Biochemist: The target is the minor tail protein from Gaiavirus, possibly just one domain of it: MRTRTLEVIAPITPDMEVDVLRWLNRESFEIMAEDRGLMVIDYIETELDPKTISRESRELMPDARWVEFKVVCKYQPEIEELLNQHLGRQDD

The starting nanobody, numbered sequentially like the target, is: EVQLVESGGGLVEAGGSLRLSCVASGLTSSRYNMAWFRQVPGQEREFVSHISAGGDLIYYADSVKGRFTISRDNAKNAMYLQMNELKPDDTAVYYCAARRATLLIYKDELFYDFWGQGTQVTVSS

The two are predicted to dock like this:
Amino acid sequence: MRTRTLEVIAPITPDMEVDVLRWLNRESFEIMAEDRGLMVIDYIETELDPKTISRESRELMPDARWVEFKVVCKYQPEIEELLNQHLGRQDD
Amino acid sequence: EVQLVESGGGLVEAGGSLRLSCVASGLTSSRYNMAWFRQVPGQEREFVSHISAGGDLIYYADSVKGRFTISRDNAKNAMYLQMNELKPDDTAVYYCAARRATLLIYKDELFYDFWGQGTQVTVSS
């Protein structure tokens, strides 16, 4: 079994927090991962230091907190080729 | 048919600069988040930088922050990566990628639906 971590960063403003977290949760990421042959084994939310976000982005959304979602997955090595084929290649 | 075509790669000495371009066809770039990834043979594709459809939500991997600048020109359906202070560790094939716009910053290649064929960047010491 191999391990892969999927990472997403979201700006979360107080006005939008409930709506954002309705779609950014462990169960939603599990559905996405399972469609690709990945099994979620850990789910980590980390609030980022605003200084790691570009000035332009911070100015666009000054009242946002920035959360990184890390979805730790395991998968069989045999699916590596299928994952690579899925990733960004245009179908003929 | 969606196509992403990278250009601007090449051989450069350490400390030098290169500017990569990615031109899209078959999609309206203003509706897409775009990103640069890079890959060394035998390794996974590494996230480099992300830019939102509007061009103002930008994120860099720690390894390139302060040296690389991502930008886009939606009128030209193009995205760019200005690479300064290049190091031998920056040697890789650089790929552009696109996905339908959201407010999220996607750091994993699995989130992107369209990919270019890549452009080689080689940094000599």

Structural biologist: Every structure and outcome here is computed, and no affinity is measured.

Biochemist: Are L104F and Y106N in CDR3 likely to reinforce the interaction?

Structural biologist: No, they likely undermine it badly. Binder Leu104 starts against target Val8, Ala10 and Leu24, and binder Tyr106 against Val8. The variant has no reliable placement, so its contacts explain nothing.

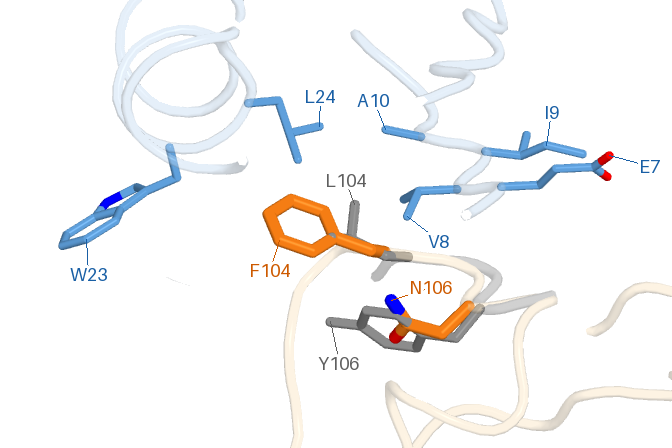
L104F and Y106N near target Val8, Ala10 and Leu24, with old side chains gray, new ones orange and target residues blue. Throughout, dashed lines are the polar contacts of just the one model drawn; the description keeps to bonds found in a majority of the models.

Biochemist: True or false: I105L with L110I, both in CDR3, weakens predicted binding.

Structural biologist: True, greatly. Binder Ile105 pairs backbones with target Ile9, while binder Leu110 nestles among target Arg4, Leu6, Arg36, Leu83 and Leu87. The variant cannot be placed reliably. Both mutations only shift a branch, so shape may matter.

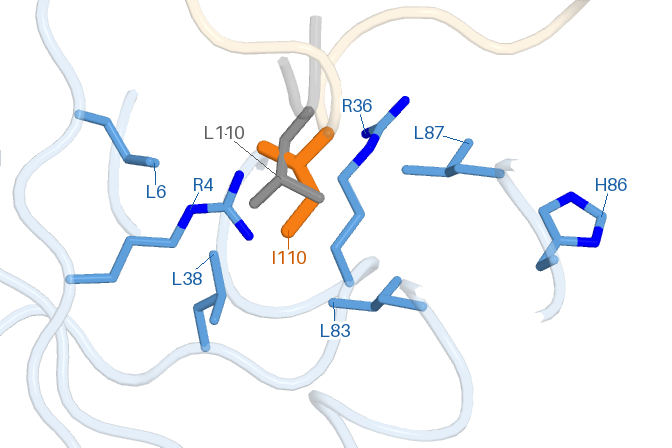
L110I near target Arg4, Leu6, Arg36 and Leu87.

Biochemist: Assess whether I58T in CDR2, with I105Y, damages binding.

Structural biologist: It does; predicted binding suffers severely. Binder Ile58 normally hydrogen-bonds through its backbone to target Ser54 and Ser57. Threonine could too, and tyrosine may crowd target Ile9, but no trustworthy complex emerges to check.

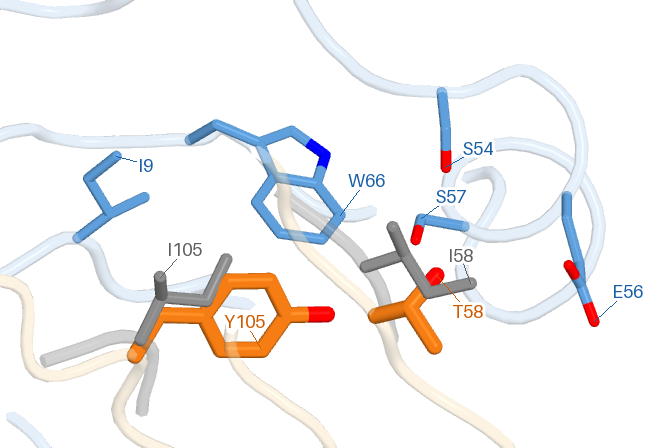
I58T and I105Y near target Ile9, Ser54 and Ser57.

Biochemist: With L57F in CDR2 and K107T in CDR3, does the nanobody hold on as well?

Structural biologist: No, less well in the model. Binder Phe57 adds target Met61 to leucine's partners, Ser57 and Trp66. Binder Thr107 still hydrogen-bonds to target Glu7, but loses lysine's salt bridges to Glu7 and Glu68 and its packing against Ile9. Those losses plausibly outweigh the gain.

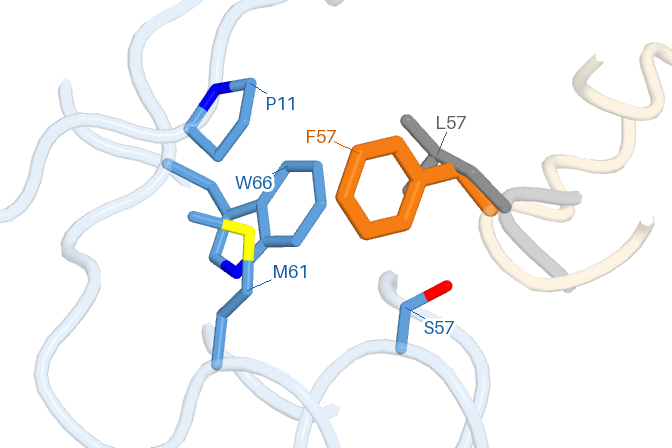
L57F near target Ser57, Met61 and Trp66.

Biochemist: Is Y59Q in CDR2, with I105L, likely to strengthen the interaction?

Structural biologist: No, a steep decline is predicted, with no dependable binding arrangement. Binder Tyr59 covers target Ile9 and Ile53, hydrophobic neighbors that glutamine probably suits poorly, though I105L could also be responsible.

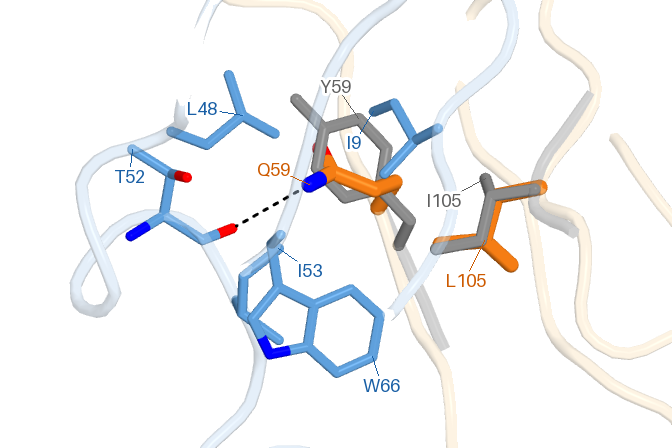
Y59Q and I105L near target Ile9 and Ile53.

Biochemist: True or false: the Y59F, L110Q variant binds less tightly.

Structural biologist: True, far less by prediction, and its position is uncertain. Binder residue 59 loses only a hydroxyl, while 110 puts a polar amide where leucine meets target Leu6, Leu83 and Leu87. I suspect the latter, without proof.

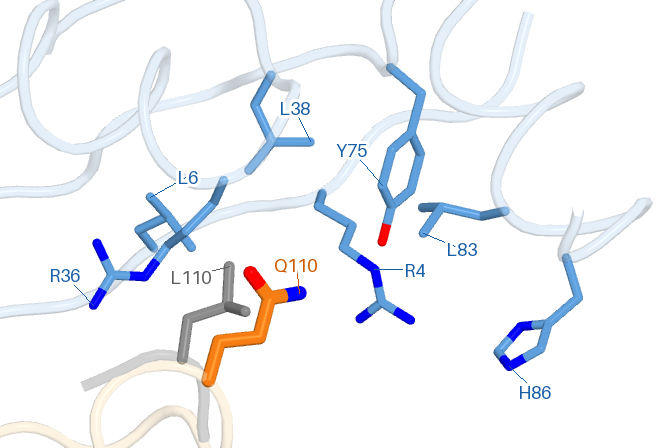
L110Q near target Leu6, Arg36 and Leu83.

Biochemist: Do L110Y and D113S in CDR3 damage binding?

Structural biologist: They do; modelled binding suffers. Binder Tyr110 gains a hydrogen bond to target Arg4 but gives up Arg36 and Leu83. Binder Ser113 only grazes target residues 88–90, where aspartate had no stable partner, and framework Trp115 leaves target Leu87. Lost packing may be the cost.

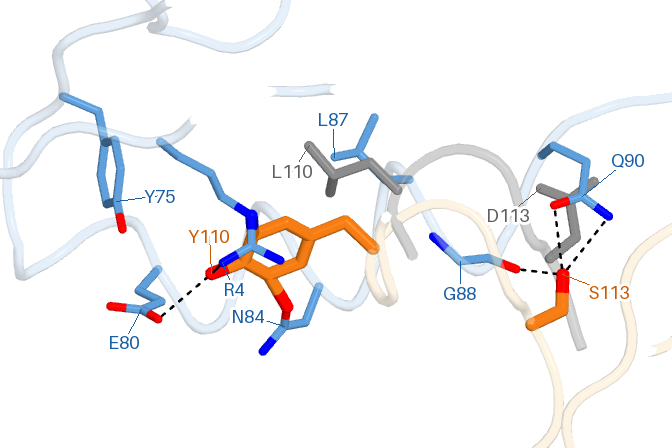
L110Y and D113S near target Arg4, Leu87, Gly88 and Gln90.

Biochemist: Does the nanobody still hold on with Y106W and Y112V in CDR3?

Structural biologist: Much less well, the prediction says, with no credible placement. The larger ring at binder 106 may fit poorly against target Val8. Binder Tyr112 only brushes target Leu87, but might support the loop.

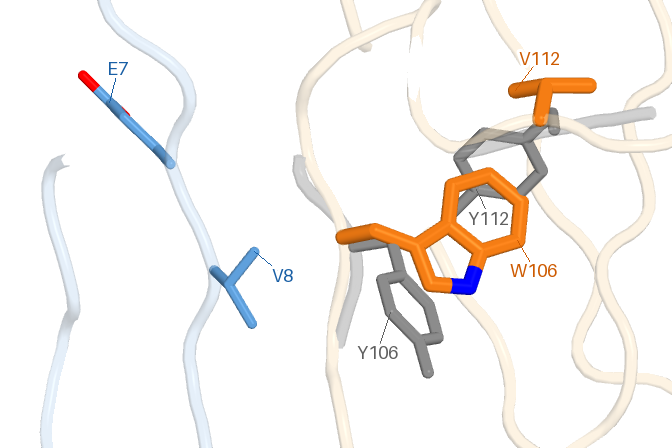
Y106W and Y112V with target Glu7 and Val8.

Biochemist: Are Y59L and the CDR3 mutation D108Y likely to reinforce binding?

Structural biologist: No, they likely weaken it sharply, and the new contacts are unknown. The binder gives up the ring against target Ile9 and Ile53, along with Asp108, which bridges to target Arg4 and touches Leu6.

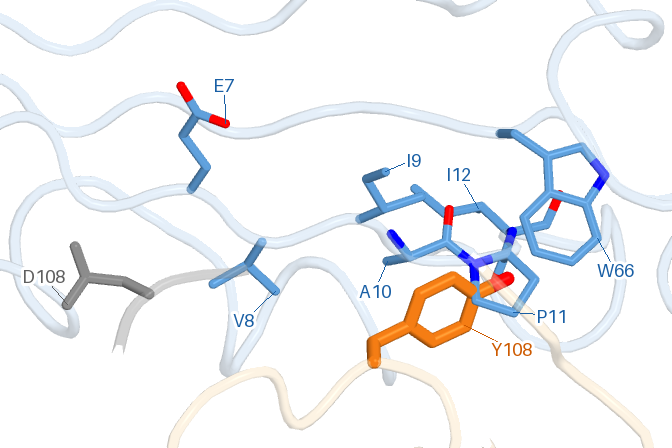
D108Y overlaid on the earlier pose, with target Glu7, Val8 and Ile9.

Biochemist: True or false: L104F with D108N binds less tightly.

Structural biologist: False; predicted binding is tighter, and this replaces the starting sequence as the working design. Binder Phe104 keeps leucine's partners and reaches target Val20, apparently filling the hydrophobic patch better. Binder Asn108 trades the Arg4 salt bridge for a hydrogen bond to target Thr5's backbone. Either could help, and Y106N now looks the likelier culprit in the first step.

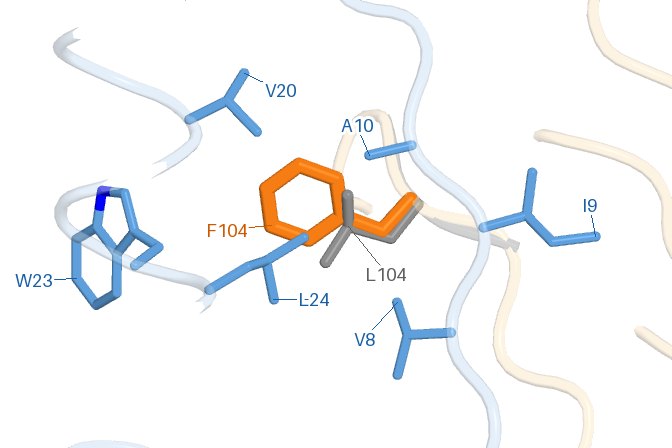
L104F near target Val8, Ala10, Val20 and Leu24.

Biochemist: Assess whether D56L in CDR2 and F111D in CDR3 harm binding.

Structural biologist: They do, heavily, in the model. Binder Leu56 keeps target Leu60 and adds a backbone hydrogen bond to Ser57. But binder Asp111 abandons phenylalanine's patch of target Leu6, Val8, Phe29 and Met32, which probably rejects a charge. Framework Glu44 also loses its salt bridge to target Arg4.

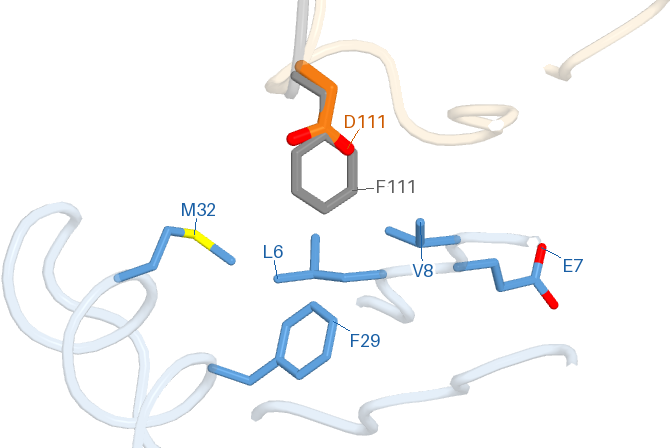
F111D near target Leu6, Val8, Phe29 and Met32.

Biochemist: Does the I58T, N108Y variant hold on as well as the working design?

Structural biologist: No, it is predicted to hold far less well, and settles nowhere convincingly. Tyrosine may be too bulky for binder Asn108's place beside target Thr5 and Leu6, but I58T also appears in an earlier poor variant.

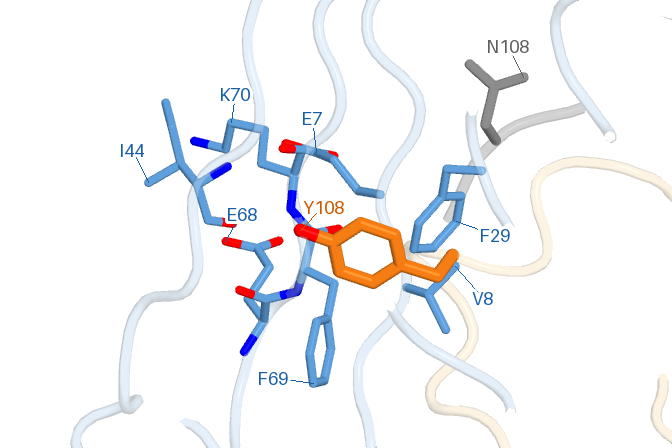
N108Y overlaid on the earlier pose, with target Glu7, Val8 and Phe29.

Biochemist: Are K107D and N108V likely to reinforce the interaction?

Structural biologist: No, they likely undermine it severely, leaving the geometry unresolved. Aspartate at binder 107 would face target Glu7 and Glu68 with like charge, and valine at 108 has no hydrogen-bonding side chain.

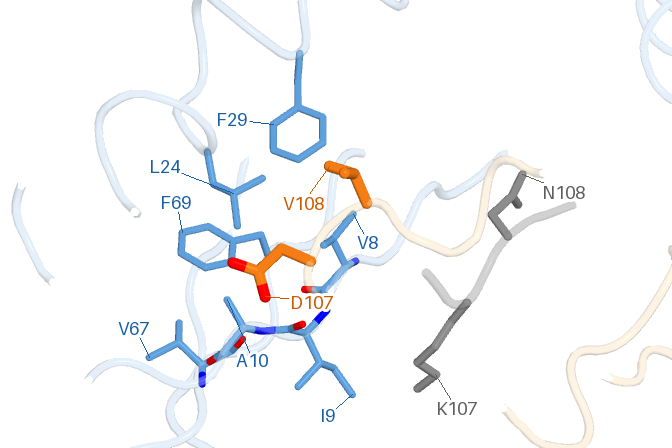
K107D and N108V overlaid on the earlier pose, with target Val8, Ile9 and Ala10.

Biochemist: True or false: F104R with N108E loosens binding.

Structural biologist: True, drastically by prediction, with no reliable complex. Arginine at binder 104 would bring charge into the target's hydrophobic patch around Val20 and Leu24, and glutamate may be too long beside target Thr5.

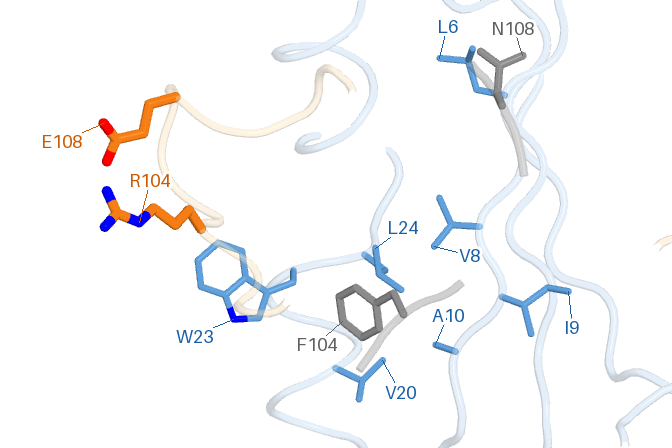
F104R and N108E overlaid on the earlier pose, with target Val8, Val20 and Leu24.

Biochemist: Does I58V, with A101G in CDR3, damage binding?

Structural biologist: It doesn't; predicted binding improves, and both join the working design. The contacts don't explain why. Binder Val58 only skims target Ser54 and Ser57, where isoleucine made backbone hydrogen bonds, and binder 101 has no lasting contact before or after.

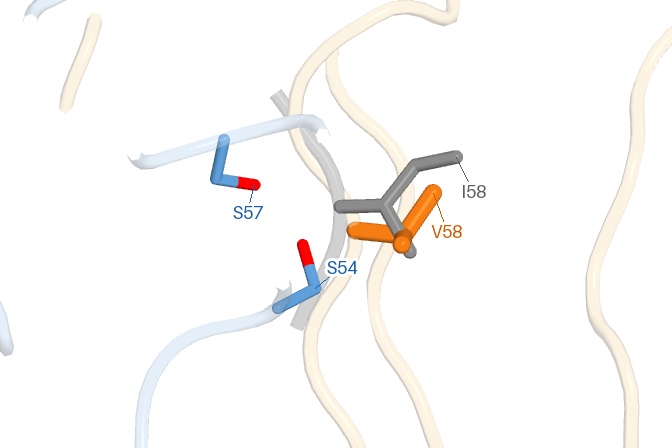
I58V near target Ser54 and Ser57.

Biochemist: With F104Y and I105F, does it hold on as well?

Structural biologist: No, modelled binding falls steeply. Binder Tyr104 keeps the same partners, and Phe105 retains target Ile9 while adding Trp66. Binder Val58 and Tyr112 gain backbone hydrogen bonds, though Leu103 loses target Met16. That hardly explains the drop; a buried hydroxyl or crowding might.

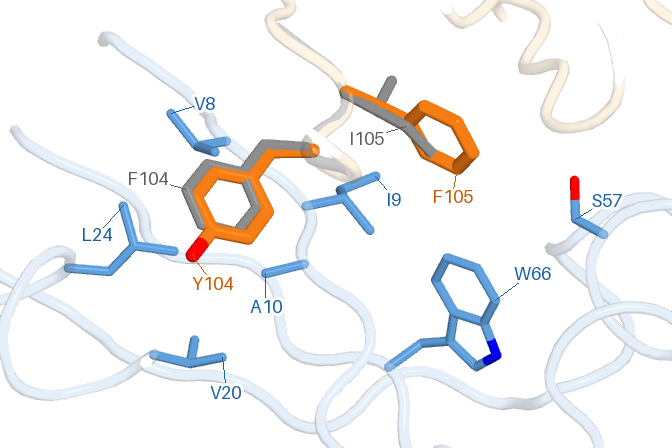
F104Y and I105F near target Ile9, Val20, Leu24 and Trp66.

Biochemist: Are G55I in CDR2 and R100N in CDR3 likely to reinforce the interaction?

Structural biologist: Yes, likely so, and both enter the working design. Binder Ile55 reaches target Met61, where glycine offered nothing, while binder 100 stays without a steady partner. Binder Val58 and Asn108 gain hydrogen bonds to target Ser54 and Glu7 respectively, though Leu103 leaves target Pro11 and Met16. The new hydrophobic contact may help, but it isn't isolated.

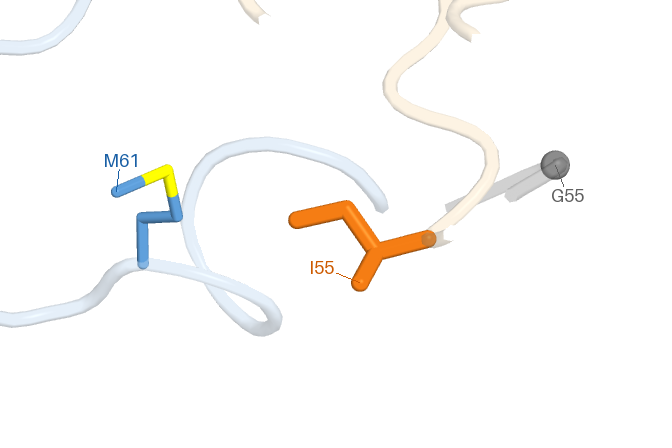
G55I near target Met61, with the old binder overlaid on the new pose.

Biochemist: True or false: F111M with F114L, both in CDR3, binds less tightly.

Structural biologist: True, as computed. Binder Met111 keeps only Val8 from phenylalanine's target patch, suggesting that hydrophobicity without the ring falls short. Binder 114 makes no lasting contact either way, while binder Asn108 loses target Glu7 and Leu110 loses target Arg36.

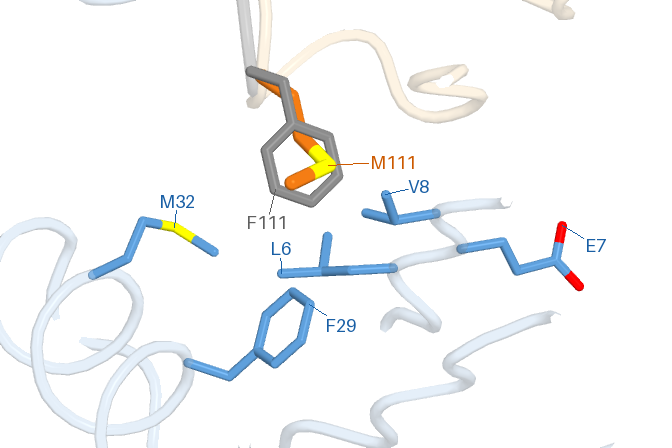
F111M near target Leu6, Val8, Phe29 and Met32.

Biochemist: Assess whether the reversions F104L and N108D damage binding.

Structural biologist: They do; predicted binding suffers. Binder Leu104 loses target Val20 and Trp23, both now within phenylalanine's reach. Binder Asp108 regains the salt bridge to target Arg4 but drops the bonds to the Thr5 and Glu7 backbone, and framework Glu44 loses its own Arg4 bridge. This supports the earlier pair without separating its members.

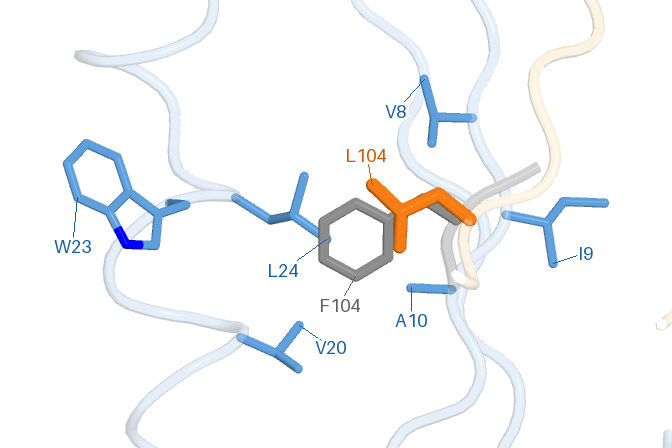
F104L near target Val8, Val20, Trp23 and Leu24.

Biochemist: Which design is best overall?

Structural biologist: The one carrying G55I, I58V, R100N, A101G, L104F and D108N, predicted to bind far better than the start, with a confidently modelled interface: EVQLVESGGGLVEAGGSLRLSCVASGLTSSRYNMAWFRQVPGQEREFVSHISAGIDLVYYADSVKGRFTISRDNAKNAMYLQMNELKPDDTAVYYCAARNGTLFIYKNELFYDFWGQGTQVTVSS

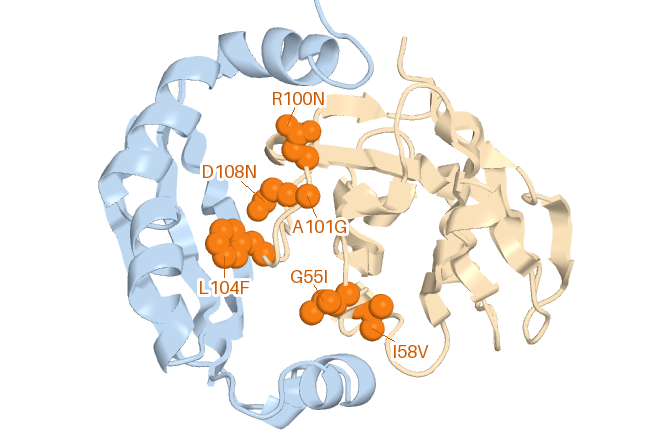
The final complex, with the target pale blue, the binder pale orange and changed side chains as orange spheres.

Biochemist: What does this target want from a binder?

Structural biologist: The predictions favor a CDR3 that pairs backbones with the target's Glu7–Ile9 strand through Ile105 and Lys107, with phenylalanines at 104 and 111 covering the hydrophobic patches around target Val8. They favor positive charge at binder 107 for target Glu7 and Glu68, a small amide at 108 for the target backbone, and acidic Glu44 and Glu109 for target Arg4. In CDR2, hydrophobic Ile55 and Leu57 suit target Met61, while Tyr59 covers target Ile9 and Ile53.

They disfavor charge at binder 104 or 111, losing the lysine at 107, and replacing Tyr59, Ile105, Tyr106 or Leu110. Since every mutation comes in a pair, each single-position preference remains an inference.